Substitutions in a nanobody against endoribonuclease YbeY

The target was endoribonuclease YbeY from Gloeobacterales.

Target sequence: MARAYRLGEDLGTGAKCVKFLINLASTPSMAVVPTAVELCIQAAVDDPVGEARWQSWFDQWLLELQSAGAVELTLRLTDDAEIRRLNARFRGVDAPTDVLSFEFEADDTQALIAEEPLYLGDIVVSVPTATRQAREFGHTLEVELAWLAVHGLLHLLGWDHPDEQSWRAMVTQQARLLKGVNVVYDWPSVYPVG

Starting nanobody, numbered sequentially along the chain: QVQLQQSGGGLVQAGGSLRLSCAASGRNLYKYNIGWFRQAPGKEREFVGGIRLLINSTTYADSVRGRFTISRDDAKATVYLQMNSLKPEDTAVYYCATNAPRKGLTSEESYSIWGQGTQVTVSS

All structures and binding outcomes here were estimated by computation, and none has been measured.

1. The first mutant was p.Tyr30Ser/p.Ala100Tyr/p.Arg102Lys. In CDR1, Tyr30 lay against target Ala68, Gly69 and Ala70. In CDR3, the Ala100 backbone hydrogen-bonded to target Asp108, while Arg102 formed a salt bridge with target Glu103 and bonded to the target backbone at Leu120 and Leu156. As a variant of the starting design, this was a weaker predicted binder. It could not be placed reliably, and no single substitution could be blamed.

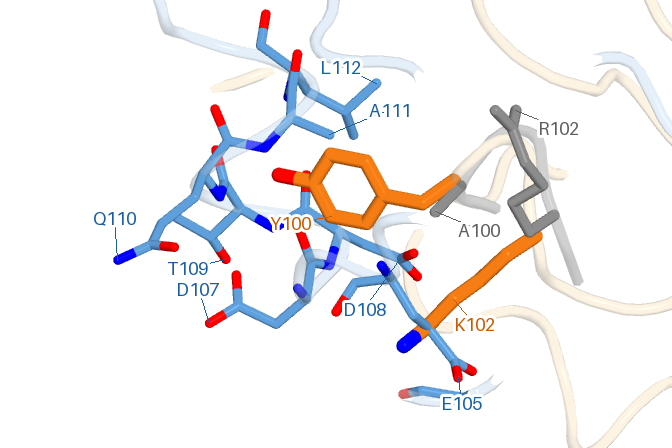
Binder p.Arg102Lys/p.Ala100Tyr overlaid on the earlier pose near target Glu105 and Asp108, with old side chains gray, new ones orange and target residues blue. These views use one predicted model apiece and draw its polar contacts as dashes; the text goes by what most predictions agree on, which may be fewer bonds.

2. In p.Leu54Ile/p.Asn99Lys, the original CDR2 leucine rested on target Leu118, and the CDR3 asparagine only grazed target Asp108. The pair lowered predicted affinity and left the binding mode uncertain. Isoleucine's branch near the backbone may have fitted poorly, but lysine could equally have been responsible.

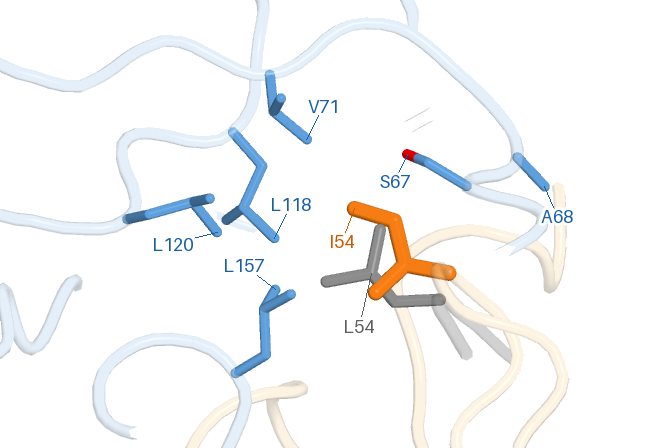
Binder p.Leu54Ile with target Val71, Leu118 and Leu157.

3. Next came p.Lys31Phe in CDR1, where lysine hydrogen-bonded to the target backbone at Ala114 and Glu116 and leaned on target Leu118. The computed consequence for complex formation was a loss. No dependable pose emerged. Phenylalanine can cover a leucine, but its ring donates no hydrogen bonds, which probably mattered beside this loop.

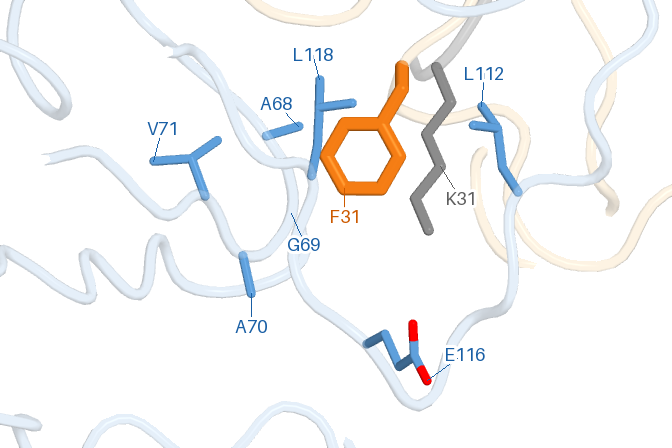
Binder p.Lys31Phe with target Leu112, Glu116 and Leu118.

4. The substitutions p.Ala100Asn/p.Pro101Ile changed neighbours in CDR3: Ala100, with its backbone bond to target Asp108, and Pro101, which brushed target Leu118. This mutant gave a loss in predicted affinity. With no trustworthy placement, there were no contacts to explain why.

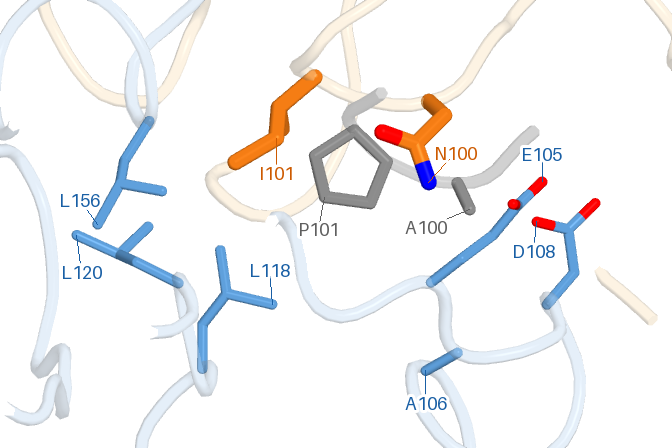
Binder p.Pro101Ile/p.Ala100Asn with target Glu105, Asp108 and Leu118.

5. On its own, p.Arg102His replaced the arginine that paired with target Glu103 and reached the target backbone at Leu120 and Leu156. The mutant was a stronger predicted binder and became the running best. His102 gave up those bonds and nestled against target Glu103 and Glu105. In CDR2, Arg52 gained a hydrogen bond to the backbone of target Gly158, and Leu54 shifted from target Leu118 to Val71. The compact ring may have let the whole nanobody settle differently.

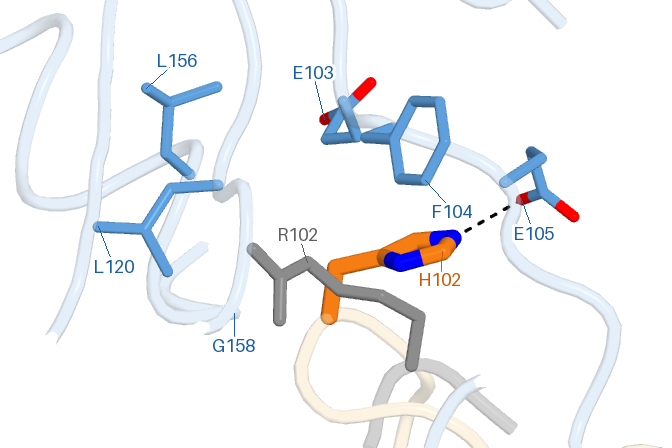
Binder p.Arg102His with target Glu103, Glu105, Leu120 and Leu156.

6. With p.Arg52Tyr, the change fell on the arginine now lying against target Gly158 and bonding to its backbone. It lowered predicted affinity sharply, and no convincing complex formed in the model. Glycine leaves its backbone accessible, and a rigid tyrosine probably could not reach it as a long, flexible arginine did.

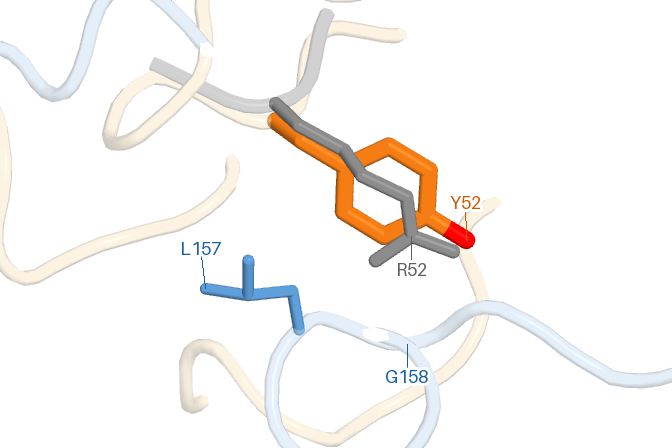
Binder p.Arg52Tyr with target Leu157 and Gly158.

7. The p.Ala100Gln mutant lengthened a CDR3 residue that by now had no steady partner. For complex formation the prediction was a gain, making this the running best. Gln100 lay along target Glu105 and hydrogen-bonded to the backbone of target Ala106. Its amide apparently had the reach to use a loop that alanine left unengaged.

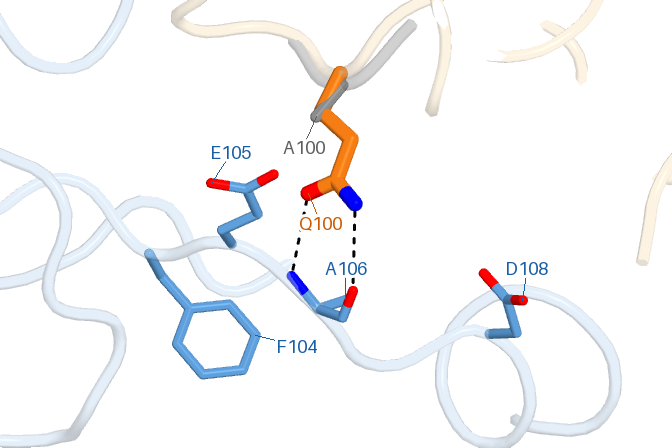
Binder p.Ala100Gln with target Glu105, Ala106 and Asp108.

8. In CDR3, p.Lys103Leu replaced a lysine that formed a salt bridge with target Glu105. The result was a large loss in predicted affinity. The mutant had no reliable placement, most likely because leucine offered no charge to complement this acidic stretch.

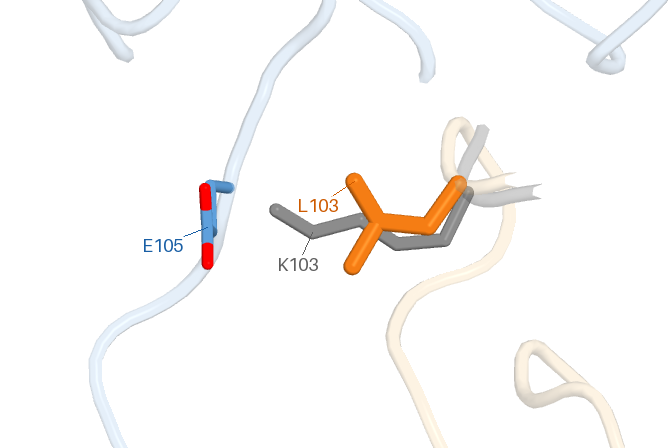
Binder p.Lys103Leu overlaid on the earlier pose beside target Glu105.

9. The next mutant was p.Lys31Arg/p.Ile34Leu/p.Ile55Tyr. Lys31 still bonded to the target backbone at Ala114 and Glu116, Ile34 had no steady contact, and Ile55 in CDR2 skimmed target Leu65, Gln66 and Trp159. Against the running best, this was a stronger predicted binder, and all three substitutions were kept. Arg31 bonded to the target backbone at Ile113 and Glu116 and stayed on target Leu118, while Leu34 remained off the interface. Tyr55 sat against target Leu65 and Leu157, hydrogen-bonding to the latter's backbone and to target Trp159. Binder Tyr30 picked up target Leu118 as Pro101 let go of it. A hydroxyl-tipped ring plausibly suited this hydrophobic patch with polar edges, although its share was not isolated.

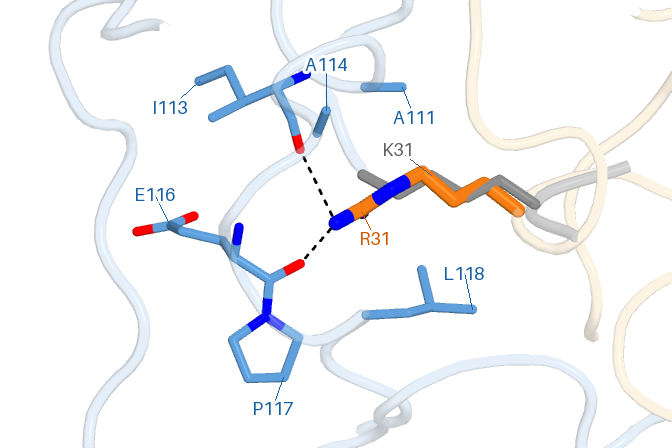
Binder p.Lys31Arg with target Ile113, Ala114, Glu116 and Leu118.

10. In p.Leu54Ile/p.His102Ile, the outgoing leucine touched target Val71 and shared a main-chain hydrogen bond with target Ala68, while the histidine lay on target Glu103 and Glu105. Predicted affinity fell steeply, and the pose was unresolved. Isoleucine at 102 would put a purely nonpolar group beside acidic residues, but p.Leu54Ile, also present in mutant 2, was suspect too.

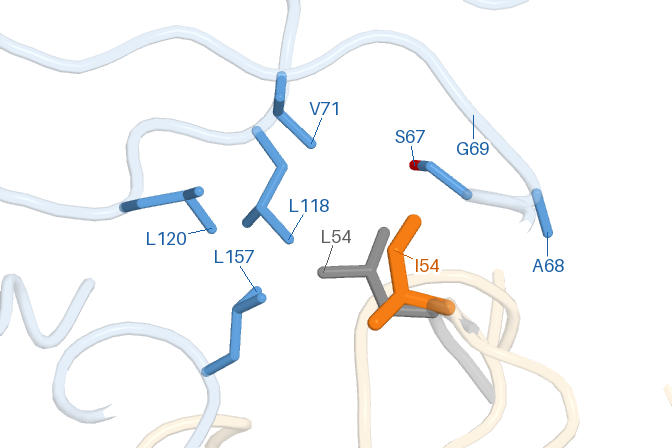
Binder p.Leu54Ile overlaid on the earlier pose near target Ala68, Val71 and Leu118.

11. The mutant p.Asn28Leu/p.Arg52Thr/p.Leu54Gly altered CDR1 Asn28, which bonded to the backbone of target Ala114, along with the CDR2 contacts to target Gly158 and Val71. The modelled consequence for the complex was a heavy loss, with no credible pose. Each change plausibly cost something: leucine lacks an amide, threonine is short, and glycine has no side chain to bury.

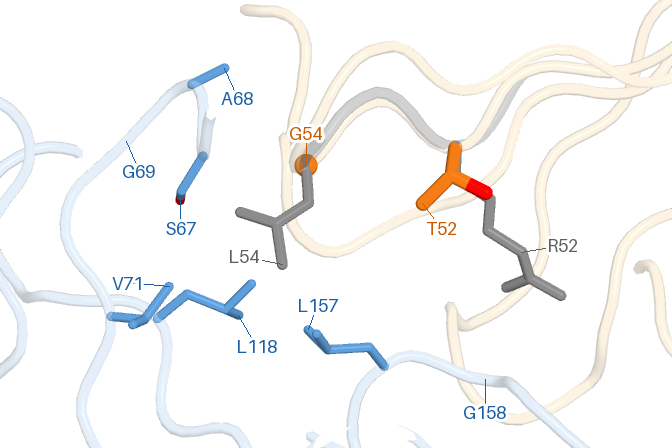
Binder p.Leu54Gly/p.Arg52Thr overlaid on the earlier pose near target Ala68, Val71 and Gly158.

12. With p.Ser57Met/p.Pro101Val, the starting points were a CDR2 serine with no steady partner and a proline only glancing off target Leu118, Leu157 and Gly158. Predicted affinity showed a gain, and this became the running best. Met57 settled on target Trp159, and Val101 on target Leu118 and Leu157. Binder Tyr30 lost its contact with target Leu118 and its bond to the backbone of target Ala70. Added hydrophobic burial probably outweighed this, though neither substitution was tested alone.

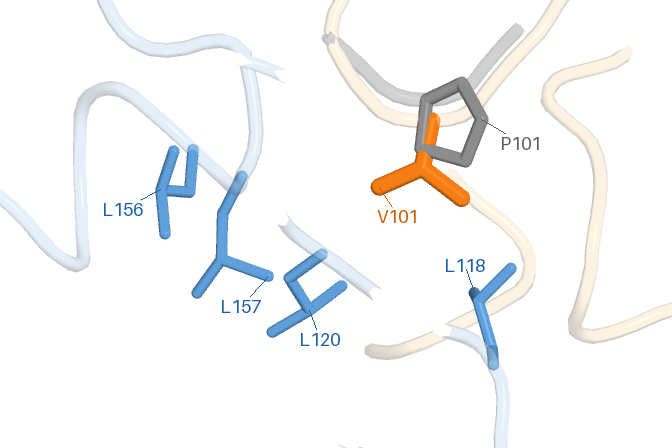
Binder p.Pro101Val with target Leu118, Leu120 and Leu157.

13. Next was p.Tyr30Glu/p.Val101Arg/p.Lys103Tyr, replacing the ring on target Ala68 and Gly69, the valine on target Leu118 and Leu157, and the salt bridge to target Glu105. This was a far weaker predicted binder than the running best. It adopted a different pose: Glu30 met target Phe90, Tyr103 bonded to target Glu116, and Arg101 paired with target Asp122 and bonded to the target backbone at Phe102 and Glu103. Charging two nonpolar contacts while removing the lysine probably disfavoured the original pose, and the new contacts did not compensate.

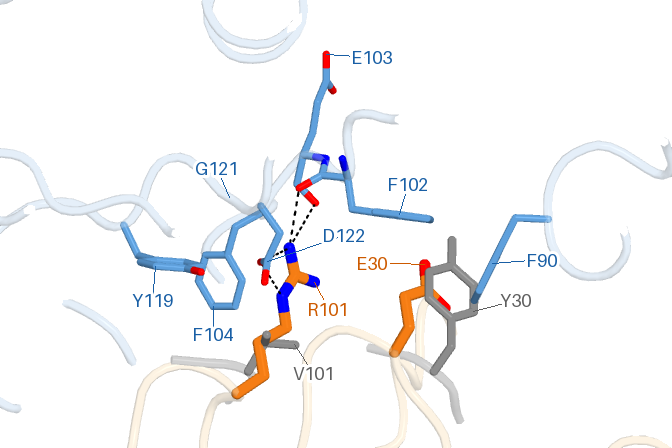
Binder p.Val101Arg/p.Tyr30Glu, with the old binder overlaid on the new pose, near target Phe90, Phe104 and Asp122.

14. The pair p.Tyr30Trp/p.Glu108Ala enlarged the ring on target Ala68 and Gly69 and trimmed a CDR3 glutamate with no steady contact. It left predicted affinity about unchanged and was not carried forward. Trp30 kept those contacts and reached target Leu118, binder Tyr32 gained target Ala111, and Ala108 stayed clear of the target. Either aromatic residue seemed adequate at position 30.

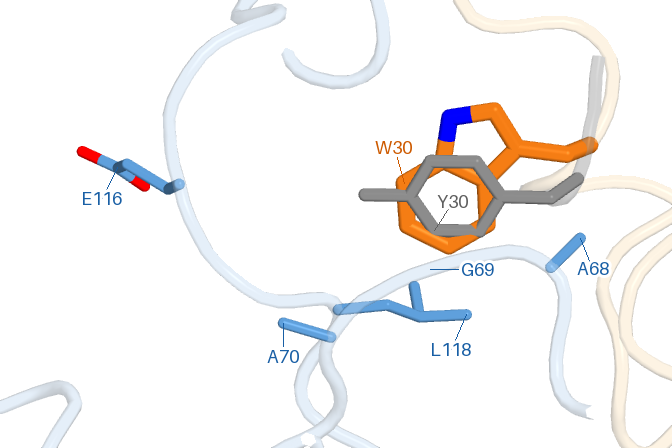
Binder p.Tyr30Trp with target Ala68, Gly69 and Leu118.

15. In p.Arg31Tyr/p.His102Glu/p.Lys103Tyr, the arginine had been bonding to the target backbone, by now at Ala111 and Glu116, while the histidine and lysine engaged target Glu103 and Glu105. The computed effect on complex formation was a large loss, and no pose could be trusted. Adding an acid and removing a base beside those glutamates probably caused repulsion, and an aromatic at 31 had already fared poorly in mutant 3.

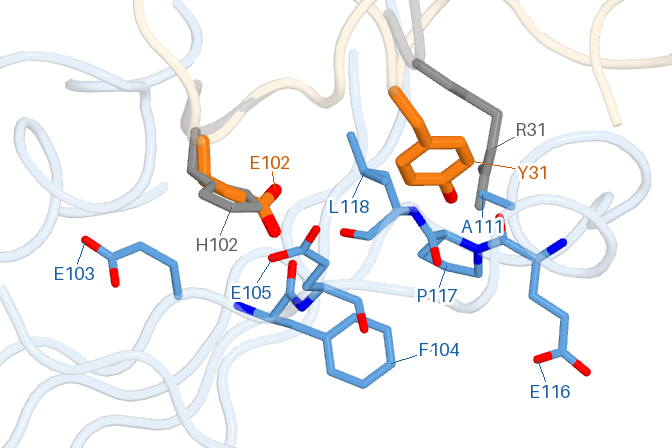
Binder p.His102Glu/p.Arg31Tyr overlaid on the earlier pose near target Glu103, Glu105 and Glu116.

16. The mutant p.Arg52Tyr/p.Tyr55Ser/p.Ser112Phe changed the arginine on target Gly158, the tyrosine on target Leu65, Leu157 and Trp159, and a CDR3 serine that no longer had a steady partner. Predicted affinity showed a marked loss, without a well-defined complex. Since p.Arg52Tyr alone had done as much, the other substitutions could not be judged.

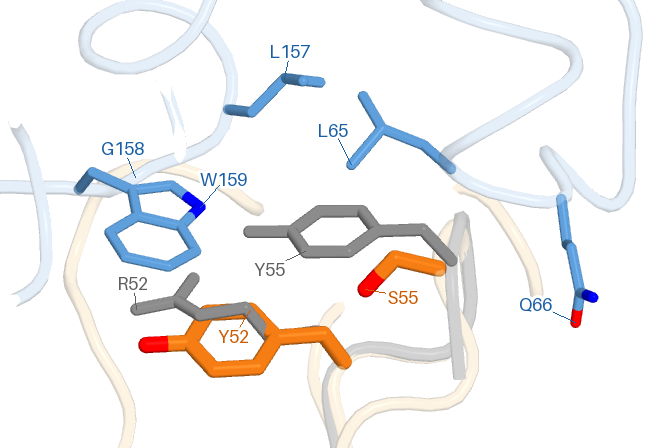
Binder p.Tyr55Ser/p.Arg52Tyr overlaid on the earlier pose near target Leu65, Leu157, Gly158 and Trp159.

The best design overall was mutant 12, carrying p.Lys31Arg/p.Ile34Leu/p.Ile55Tyr/p.Ser57Met/p.Ala100Gln/p.Pro101Val/p.Arg102His. It was predicted to bind far better than the starting nanobody, with a confidently modelled interface.

Final sequence: QVQLQQSGGGLVQAGGSLRLSCAASGRNLYRYNLGWFRQAPGKEREFVGGIRLLYNMTTYADSVRGRFTISRDDAKATVYLQMNSLKPEDTAVYYCATNQVHKGLTSEESYSIWGQGTQVTVSS

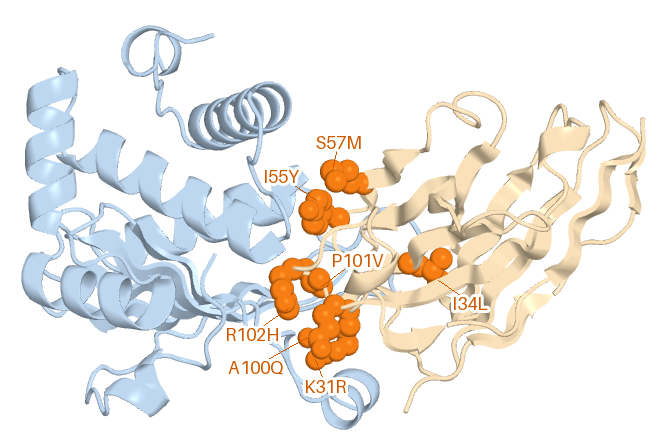
The whole final complex, with the target pale blue, the binder pale orange and side chains that differ from the start as orange spheres.

For this target, the predictions favoured polar or basic CDR3 residues along its acidic Glu103–Ala106 stretch: glutamine at binder position 100, histidine at 102 and lysine at 103. They also favoured long, positively charged hydrogen-bond donors facing the target backbone, with binder Arg52 at target Gly158 and binder Arg31 at target Ala111 and Glu116.

Elsewhere the preferred side chains were hydrophobic or aromatic. Binder Leu54 covered target Val71, Tyr55 covered target Leu65 and Leu157, Met57 met target Trp159, and Val101 spanned target Leu118 and Leu157. An aromatic at binder position 30 lay over target Ala68 and Gly69, and binder Val2 and Tyr32 rested on target Leu112. These preferences were less certain, since none was tested singly.

The predictions argued most directly against phenylalanine at binder position 31, tyrosine at 52 and leucine in place of the charge at 103. More tentatively, they disfavoured replacing binder Leu54, putting an acidic or purely nonpolar residue at 102, and introducing charge at 30 or 101.